The target was a variant SH3 domain-containing protein from Pseudomonas.

Target sequence: MKYVVIKSHRSEYPQPICFAKGALLTVGQRFEGHDGWQDWYLCSCQAQTPGWVPAQIIEALGVGQGRAREPYNAHELDVDPGQLIETLRALNGWYWCRRLSNGELGWLPGEVLHLQG

Starting antibody Fv, numbered sequentially along each chain: VH: DVQLQESGPSLVKPSQTLSLTCSVTGDSIEFKTWSWIRKFPGNRLEYMGFVSYKGPTLYNPSLKSRISITRDTSKNQYYLDLNSVTTEDTATYYCANLVLQYWGQGTLVTVSA VL: DIVLTQSPATLSVTPGNSVSLSCRASQSVGKLLHWYQQKSHESPRLLIKYANELVSGIPSRFSGSGSGTDFTLSINSVETEDFGMYFCQQNSGFTLTFGGGTKLEIK

Here is the predicted structure of the unmutated complex.
């Protein structure tokens, strides 16, 4: 699906969590709080800053342990209004996107996107 | 030119709630993540947690039953509430951005009967 | 929690000499180790991020090295404005933690 950016978005972490399929994960707390976030877990992988990982990515291996079902990269795009975006996947209110101008991949929250008619 | 400024009482009695405000100027808090840190006597620093515009509020597990971090975008402020304080909560409290590059000046809060 | 142990606790130095400050992590943090300076009555100031990346505006006499569990902050030719507290900080564990600090003071 093709979208146009309607709000700026900036990544706050320069090195977000990233791992390949089969990576071992330490699985921490389940997200508690706002509606729509129940399917996220705080995870660590190797010596990376912990990040929120969708439950769909995690194969449980026991208490506090998991394995990546697929590759995952928590990188977010830096975007400004008017940029054109192709969405590749939707997951828990976020979209894995390609910026059309340069092919860069990354997550964007759905609220910054508008479906192009 | 982001500036952060803590405000609130300098003295709180044991068992009460410590409440602090961080006022942010030079940037909007609406689409960013904001932290609280404290420094105890003896120079020990403790990360307390953060609040974000989207996604979870995250707390240091040692404080999880007592801490609340909230925000009000219309005032460009975010807040710390620490319940059931004891004299061991006496510290200088700082607000800061997510990556701990921009810090407030700090405010000393003494917990004493 | 990941414990960061800084040594020495106090380091006395004559201006012009070089010093090294140690930070050891209880488990590997990769390069997710950052250094702060805090002078009296001031807020912490970020000096080095990701073990060895000098922050814009910080004098080049500061440098960082290490990875995993052992990290060093080096100050080449200490100046009088460098005296104060130095803290390391990690963000690899689920809880962000700081070291206990090293006080750099004039000899």

Every structure and binding outcome described here was predicted by computation, and none was measured.

## Design 1: VL S92N

VL S92, in CDR-L3, lay in marginal contact with target S44, A47, Q48 and P50. With S92N introduced, predicted affinity fell sharply below that of the starting design. No reliable pose was obtained, so the suggestion that asparagine crowded this site remained tentative.

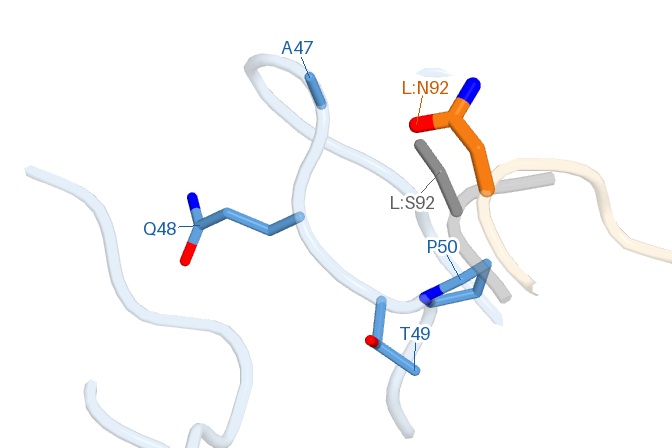
VL S92N beside target A47, Q48, T49 and P50, with the old side chain gray, the new one orange and target residues blue. Dashes in these pictures mark polar contacts in a single prediction; the discussion ignores those that don't recur across predictions.

## Design 2: VH G55V

VH G55, in CDR-H2, only grazed target F31. Set against the working design, the G55V variant was indistinguishable in predicted binding. Valine met target W40 and W52, and the pose shifted. VH F31 and Y53 reached target W94 and VH Y53 hydrogen-bonded to target E76, but VH K54 lost its salt bridge to target E111. These gains and losses may have cancelled.

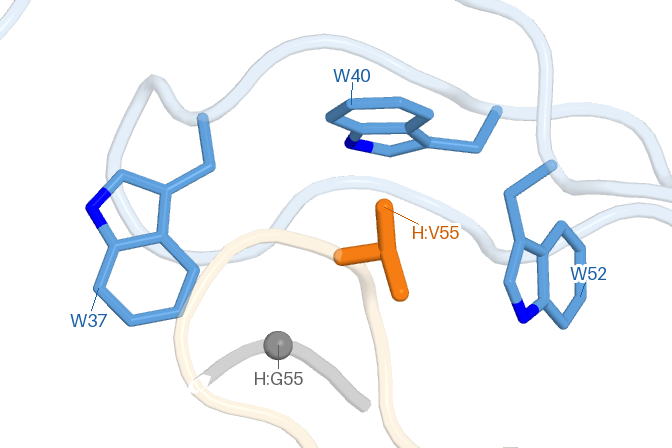
VH G55V with target W37, W40 and W52.

## Design 3: VL Y50S

VL Y50, in CDR-L2, rested against target P14 and Q15. The Y50S substitution did not appreciably alter predicted affinity. Serine made no persistent target contact, while VH F31 gained one with target K7. The tyrosine apparently contributed little, and the starting sequence remained the working design.

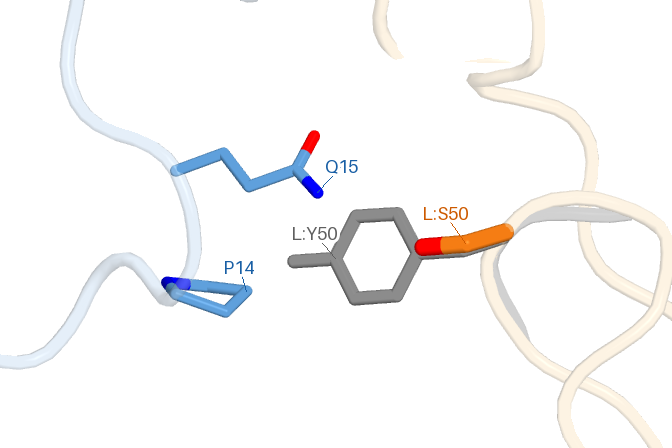
VL Y50S with target P14 and Q15.

## Design 4: VH P56M+T57H

In CDR-H2, VH P56 lay against target F31 and W52, whereas VH T57 had no stable contact. The P56M+T57H variant was predicted to bind more strongly and became the working design. Methionine kept the proline's partners and added target W40, and the histidine formed a backbone hydrogen bond with target Q29. Contacts also appeared between VH F50 and target W52, VH Y53 and target W94, and VL N91 and target T49. A flexible, nonpolar methionine plausibly suited the aromatic surface, but neither substitution was tested alone, so the credit belonged to the pair.

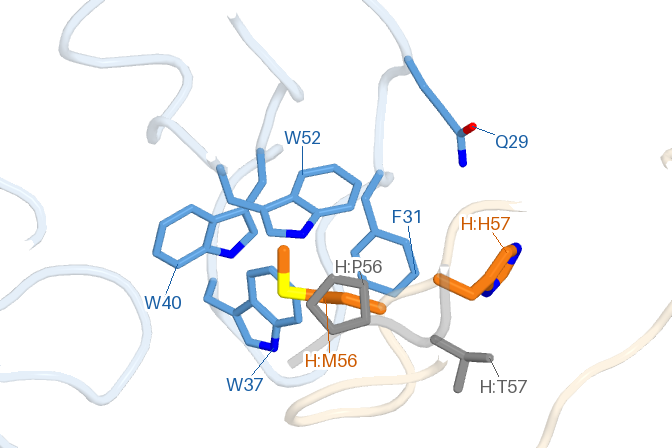
VH P56M+T57H with target Q29, F31, W37, W40 and W52.

## Design 5: VH K32R

VH K32, in CDR-H1, leaned on target E12. The K32R variant bound worse in the prediction and was set aside. Arginine instead lay along target R10 and hydrogen-bonded to its backbone. Moving a positive charge from an acidic neighbour to a basic one may have cost more than the new bond returned.

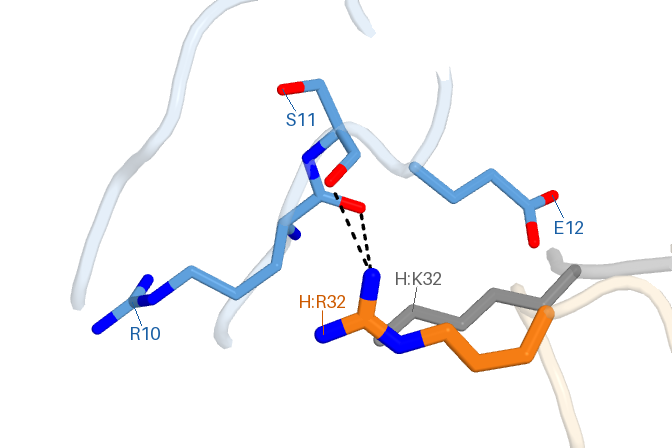
VH K32R with target R10, S11 and E12.

## Design 6: VH K54Y

In the working design, VH K54 of CDR-H2 contacted target W37. With K54Y introduced, predicted affinity rose, and the substitution was carried forward. Tyrosine nestled among target F31, W37, W40 and W94 and hydrogen-bonded to W94, although the bond from VH H57 to target Q29 disappeared. Its ring probably filled this aromatic cluster better than a charged lysine, while still offering a polar tip.

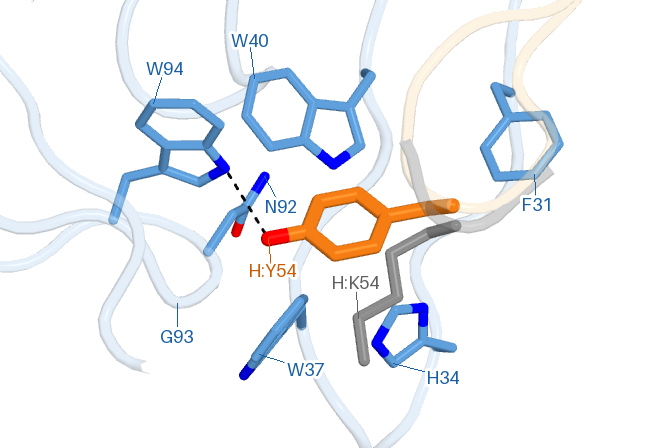
VH K54Y with target F31, H34, W37, W40, N92, G93 and W94.

## Design 7: VH Y53F+G55L

In CDR-H2, VH Y53 rested on target W94, and VH G55 brushed target F31. Compared with the working design, the Y53F+G55L variant was far inferior in predicted binding. The antibody adopted a different pose, with phenylalanine against target T26, S44 and A47 and leucine scarcely reaching target Q29. Either the missing hydroxyl or the added bulk could have disturbed the loop's fit, and their effects could not be separated.

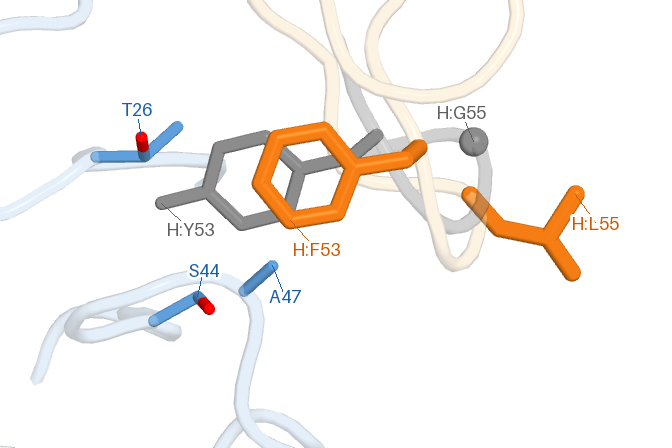
VH Y53F+G55L with target T26, S44 and A47, the old binder superimposed on the new pose.

## Design 8: VH F31L

VH F31, in CDR-H1, sat against target W94, P109 and E111. The F31L substitution decreased predicted affinity. Leucine made only glancing contact with target K7, S8, E12 and V112, and VH K32 lost a contact that it had made with target R10. The broad, flat ring seemed to cover the tryptophan and proline in a way that a smaller, branched side chain could not.

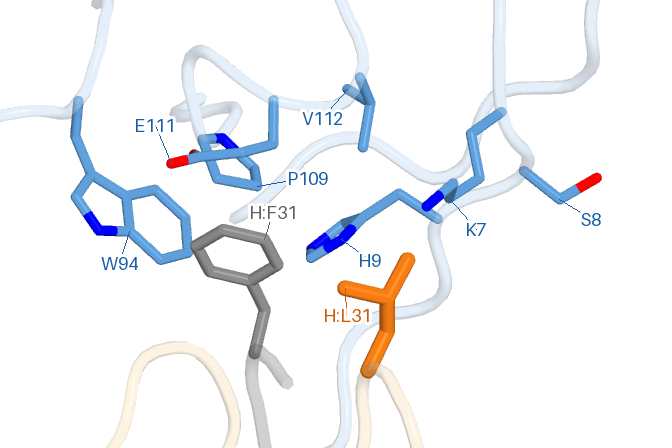
VH F31L with target K7, S8, H9, W94, P109, E111 and V112.

## Design 9: VL G30H

VL G30, in CDR-L1, lay just within reach of target A47. The G30H variant was expected to bind about as strongly as the working design and was not retained. Histidine settled against A47, VH F31 met target H9, and VH E30 no longer sat near the like-charged target E111. These apparently favourable changes brought no evident benefit, perhaps because the added contact was peripheral.

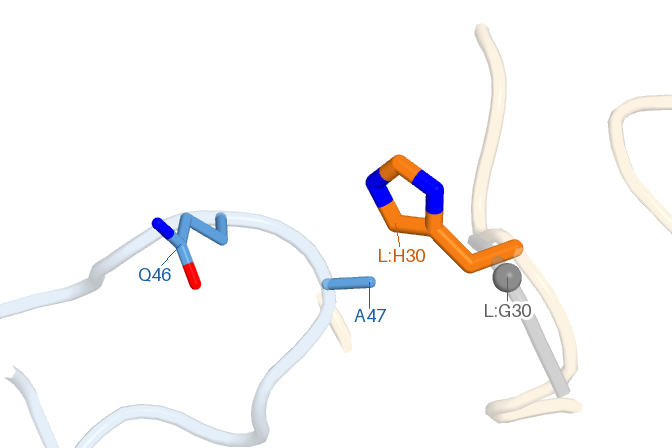
VL G30H with target Q46 and A47.

## Design 10: VH M56W

VH M56, in CDR-H2, lay among target F31, W40 and W52. The M56W variant bound far worse in the prediction. Tryptophan kept the same partners, but its neighbours rearranged. VH F31 lost its contact with target W94, VH Y54 its hydrogen bond to that residue, and VH K32 its contact with target R10. New contacts from VH F31, Y53 and Y54 to target V112, E76 and E111, respectively, did not compensate. The site probably accommodated proline or methionine, but not a large, rigid double ring.

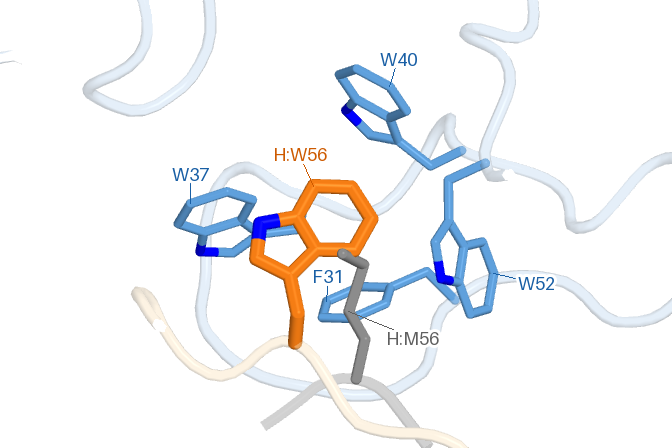
VH M56W with target F31, W37, W40 and W52.

## Design 11: VH L98I

VH L98, in CDR-H3, rested against target E12 and Y13. With L98I introduced, predicted affinity rose, and this variant became the working design. Isoleucine touched the same residues, so the contacts did not explain the gain. Branching nearer the backbone may have improved the fit or steadied the short loop.

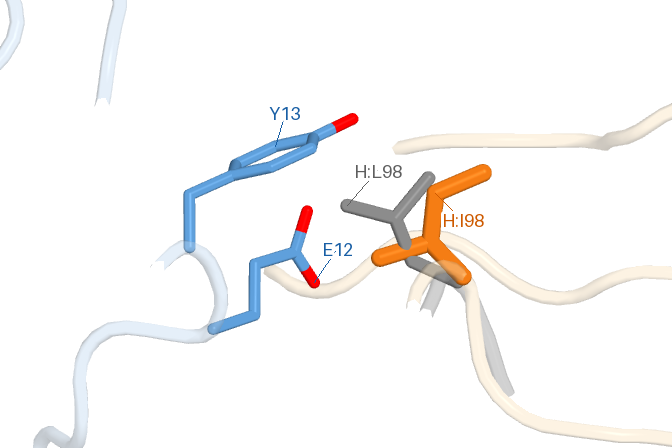
VH L98I with target E12 and Y13.

## Design 12: VH T33V

VH T33, in CDR-H1, held target E12 through both backbone and side-chain hydrogen bonds. Against the working design, the T33V variant proved far inferior in predicted binding. Valine preserved only the backbone bond. VH Y53 also lost a contact with target W40, while VH H57 regained its bond to target Q29. Because valine resembles threonine in shape but lacks its hydroxyl, the result suggested that the glutamate needed a polar partner here.

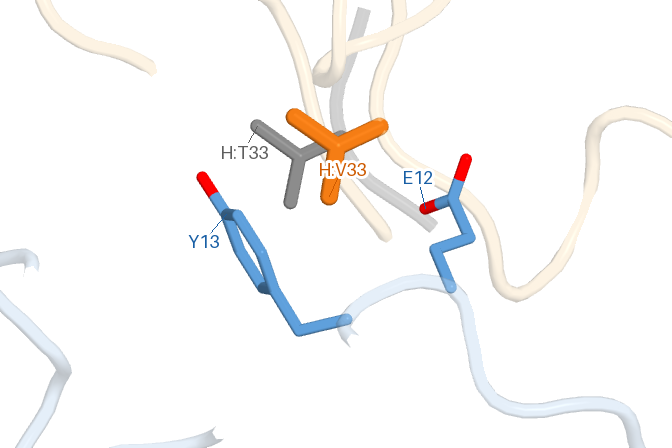
VH T33V with target E12 and Y13.

## Design 13: VH E30P

VH E30, in CDR-H1, formed a salt bridge with target K7. The E30P substitution greatly decreased predicted affinity. Proline merely skimmed target S8, and VH F31 moved from target W94 towards V112. VH K32 and Y53 also lost their respective contacts with target R10 and W40. Removal of the charge and proline's constraint on the backbone may both have contributed.

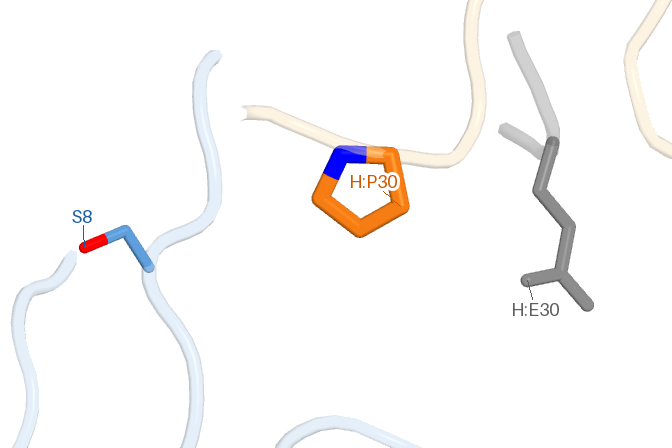
VH E30P with target S8, the old binder superimposed on the new pose.

## Design 14: VH V99L

VH V99, in CDR-H3, made faint contact with target E12, Y13 and P14. The V99L variant was predicted to bind about as strongly as the working design and was not adopted. The longer leucine pressed against target Y13, but VL Y50 lost contact with target Q15. The exchange apparently left little net gain.

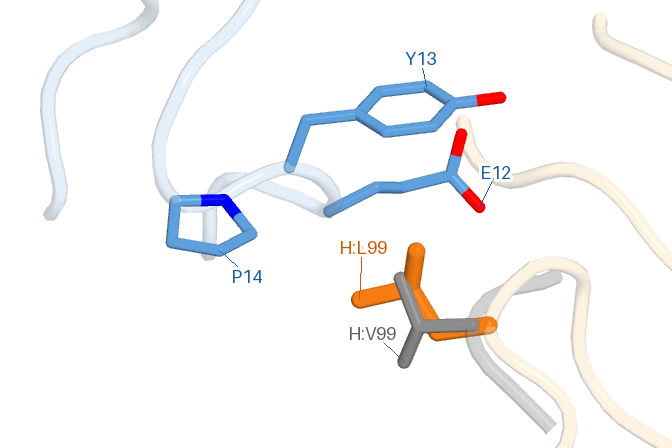
VH V99L with target E12, Y13 and P14.

## Design 15: VL Y50L

VL Y50, in CDR-L2, still lay against target P14 and Q15. The Y50L variant bound about as well in the prediction, and the working design stayed unchanged. Leucine retained only P14, and VL N91 sat less closely against target T49. As with serine earlier, the result implied that this position did not require an aromatic ring.

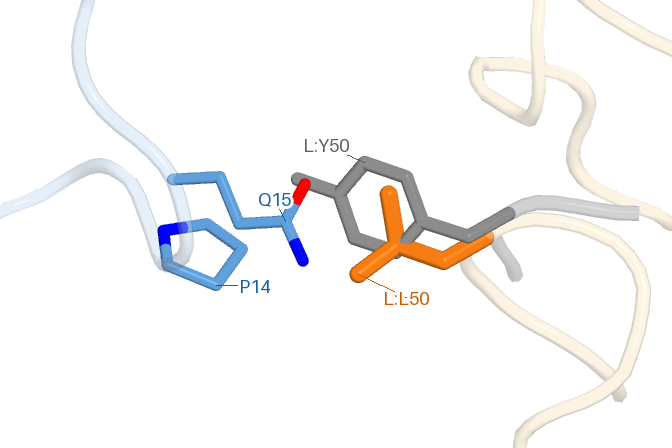
VL Y50L with target P14 and Q15.

## The final design and the target's preferences

The best design carried VH K54Y+P56M+T57H+L98I and an unchanged VL. Its interface was modelled with confidence, and it was predicted to bind far better than the starting design.

Final sequence: VH: DVQLQESGPSLVKPSQTLSLTCSVTGDSIEFKTWSWIRKFPGNRLEYMGFVSYYGMHLYNPSLKSRISITRDTSKNQYYLDLNSVTTEDTATYYCANIVLQYWGQGTLVTVSA VL: DIVLTQSPATLSVTPGNSVSLSCRASQSVGKLLHWYQQKSHESPRLLIKYANELVSGIPSRFSGSGSGTDFTLSINSVETEDFGMYFCQQNSGFTLTFGGGTKLEIK

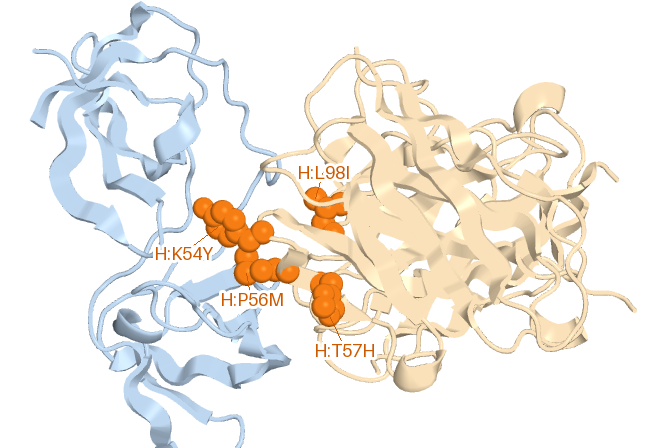
The whole final complex, with the target pale blue, the binder pale orange and side chains that differ from the start as orange spheres.

The predictions favoured close coverage of the target's aromatic surface of F31, W37, W40, W52 and W94. This was provided by tyrosine at VH 54, phenylalanine at VH 31 and the flexible methionine at VH 56, the last introduced together with VH H57 and supported by VH F50 and Y53. Along the target's K7 to Y13 stretch, they favoured glutamate at VH 30 opposite K7, lysine over arginine at VH 32, a threonine hydroxyl at VH 33 for E12, and isoleucine over leucine at VH 98.

In VL, N91 hydrogen-bonded to target T49 and F94 covered the patch around target L42 and P50, although neither was varied. VL 30, VL 50 and VH 99 tolerated the replacements tried without predicted benefit. The predictions argued against tryptophan at VH 56, proline at VH 30, valine at VH 33, leucine at VH 31, the VH Y53F+G55L pair and, with less structural certainty, asparagine at VL 92. Overall, they favoured side chains that filled the aromatic surface without displacing their neighbours, while keeping polar partners for target K7 and E12.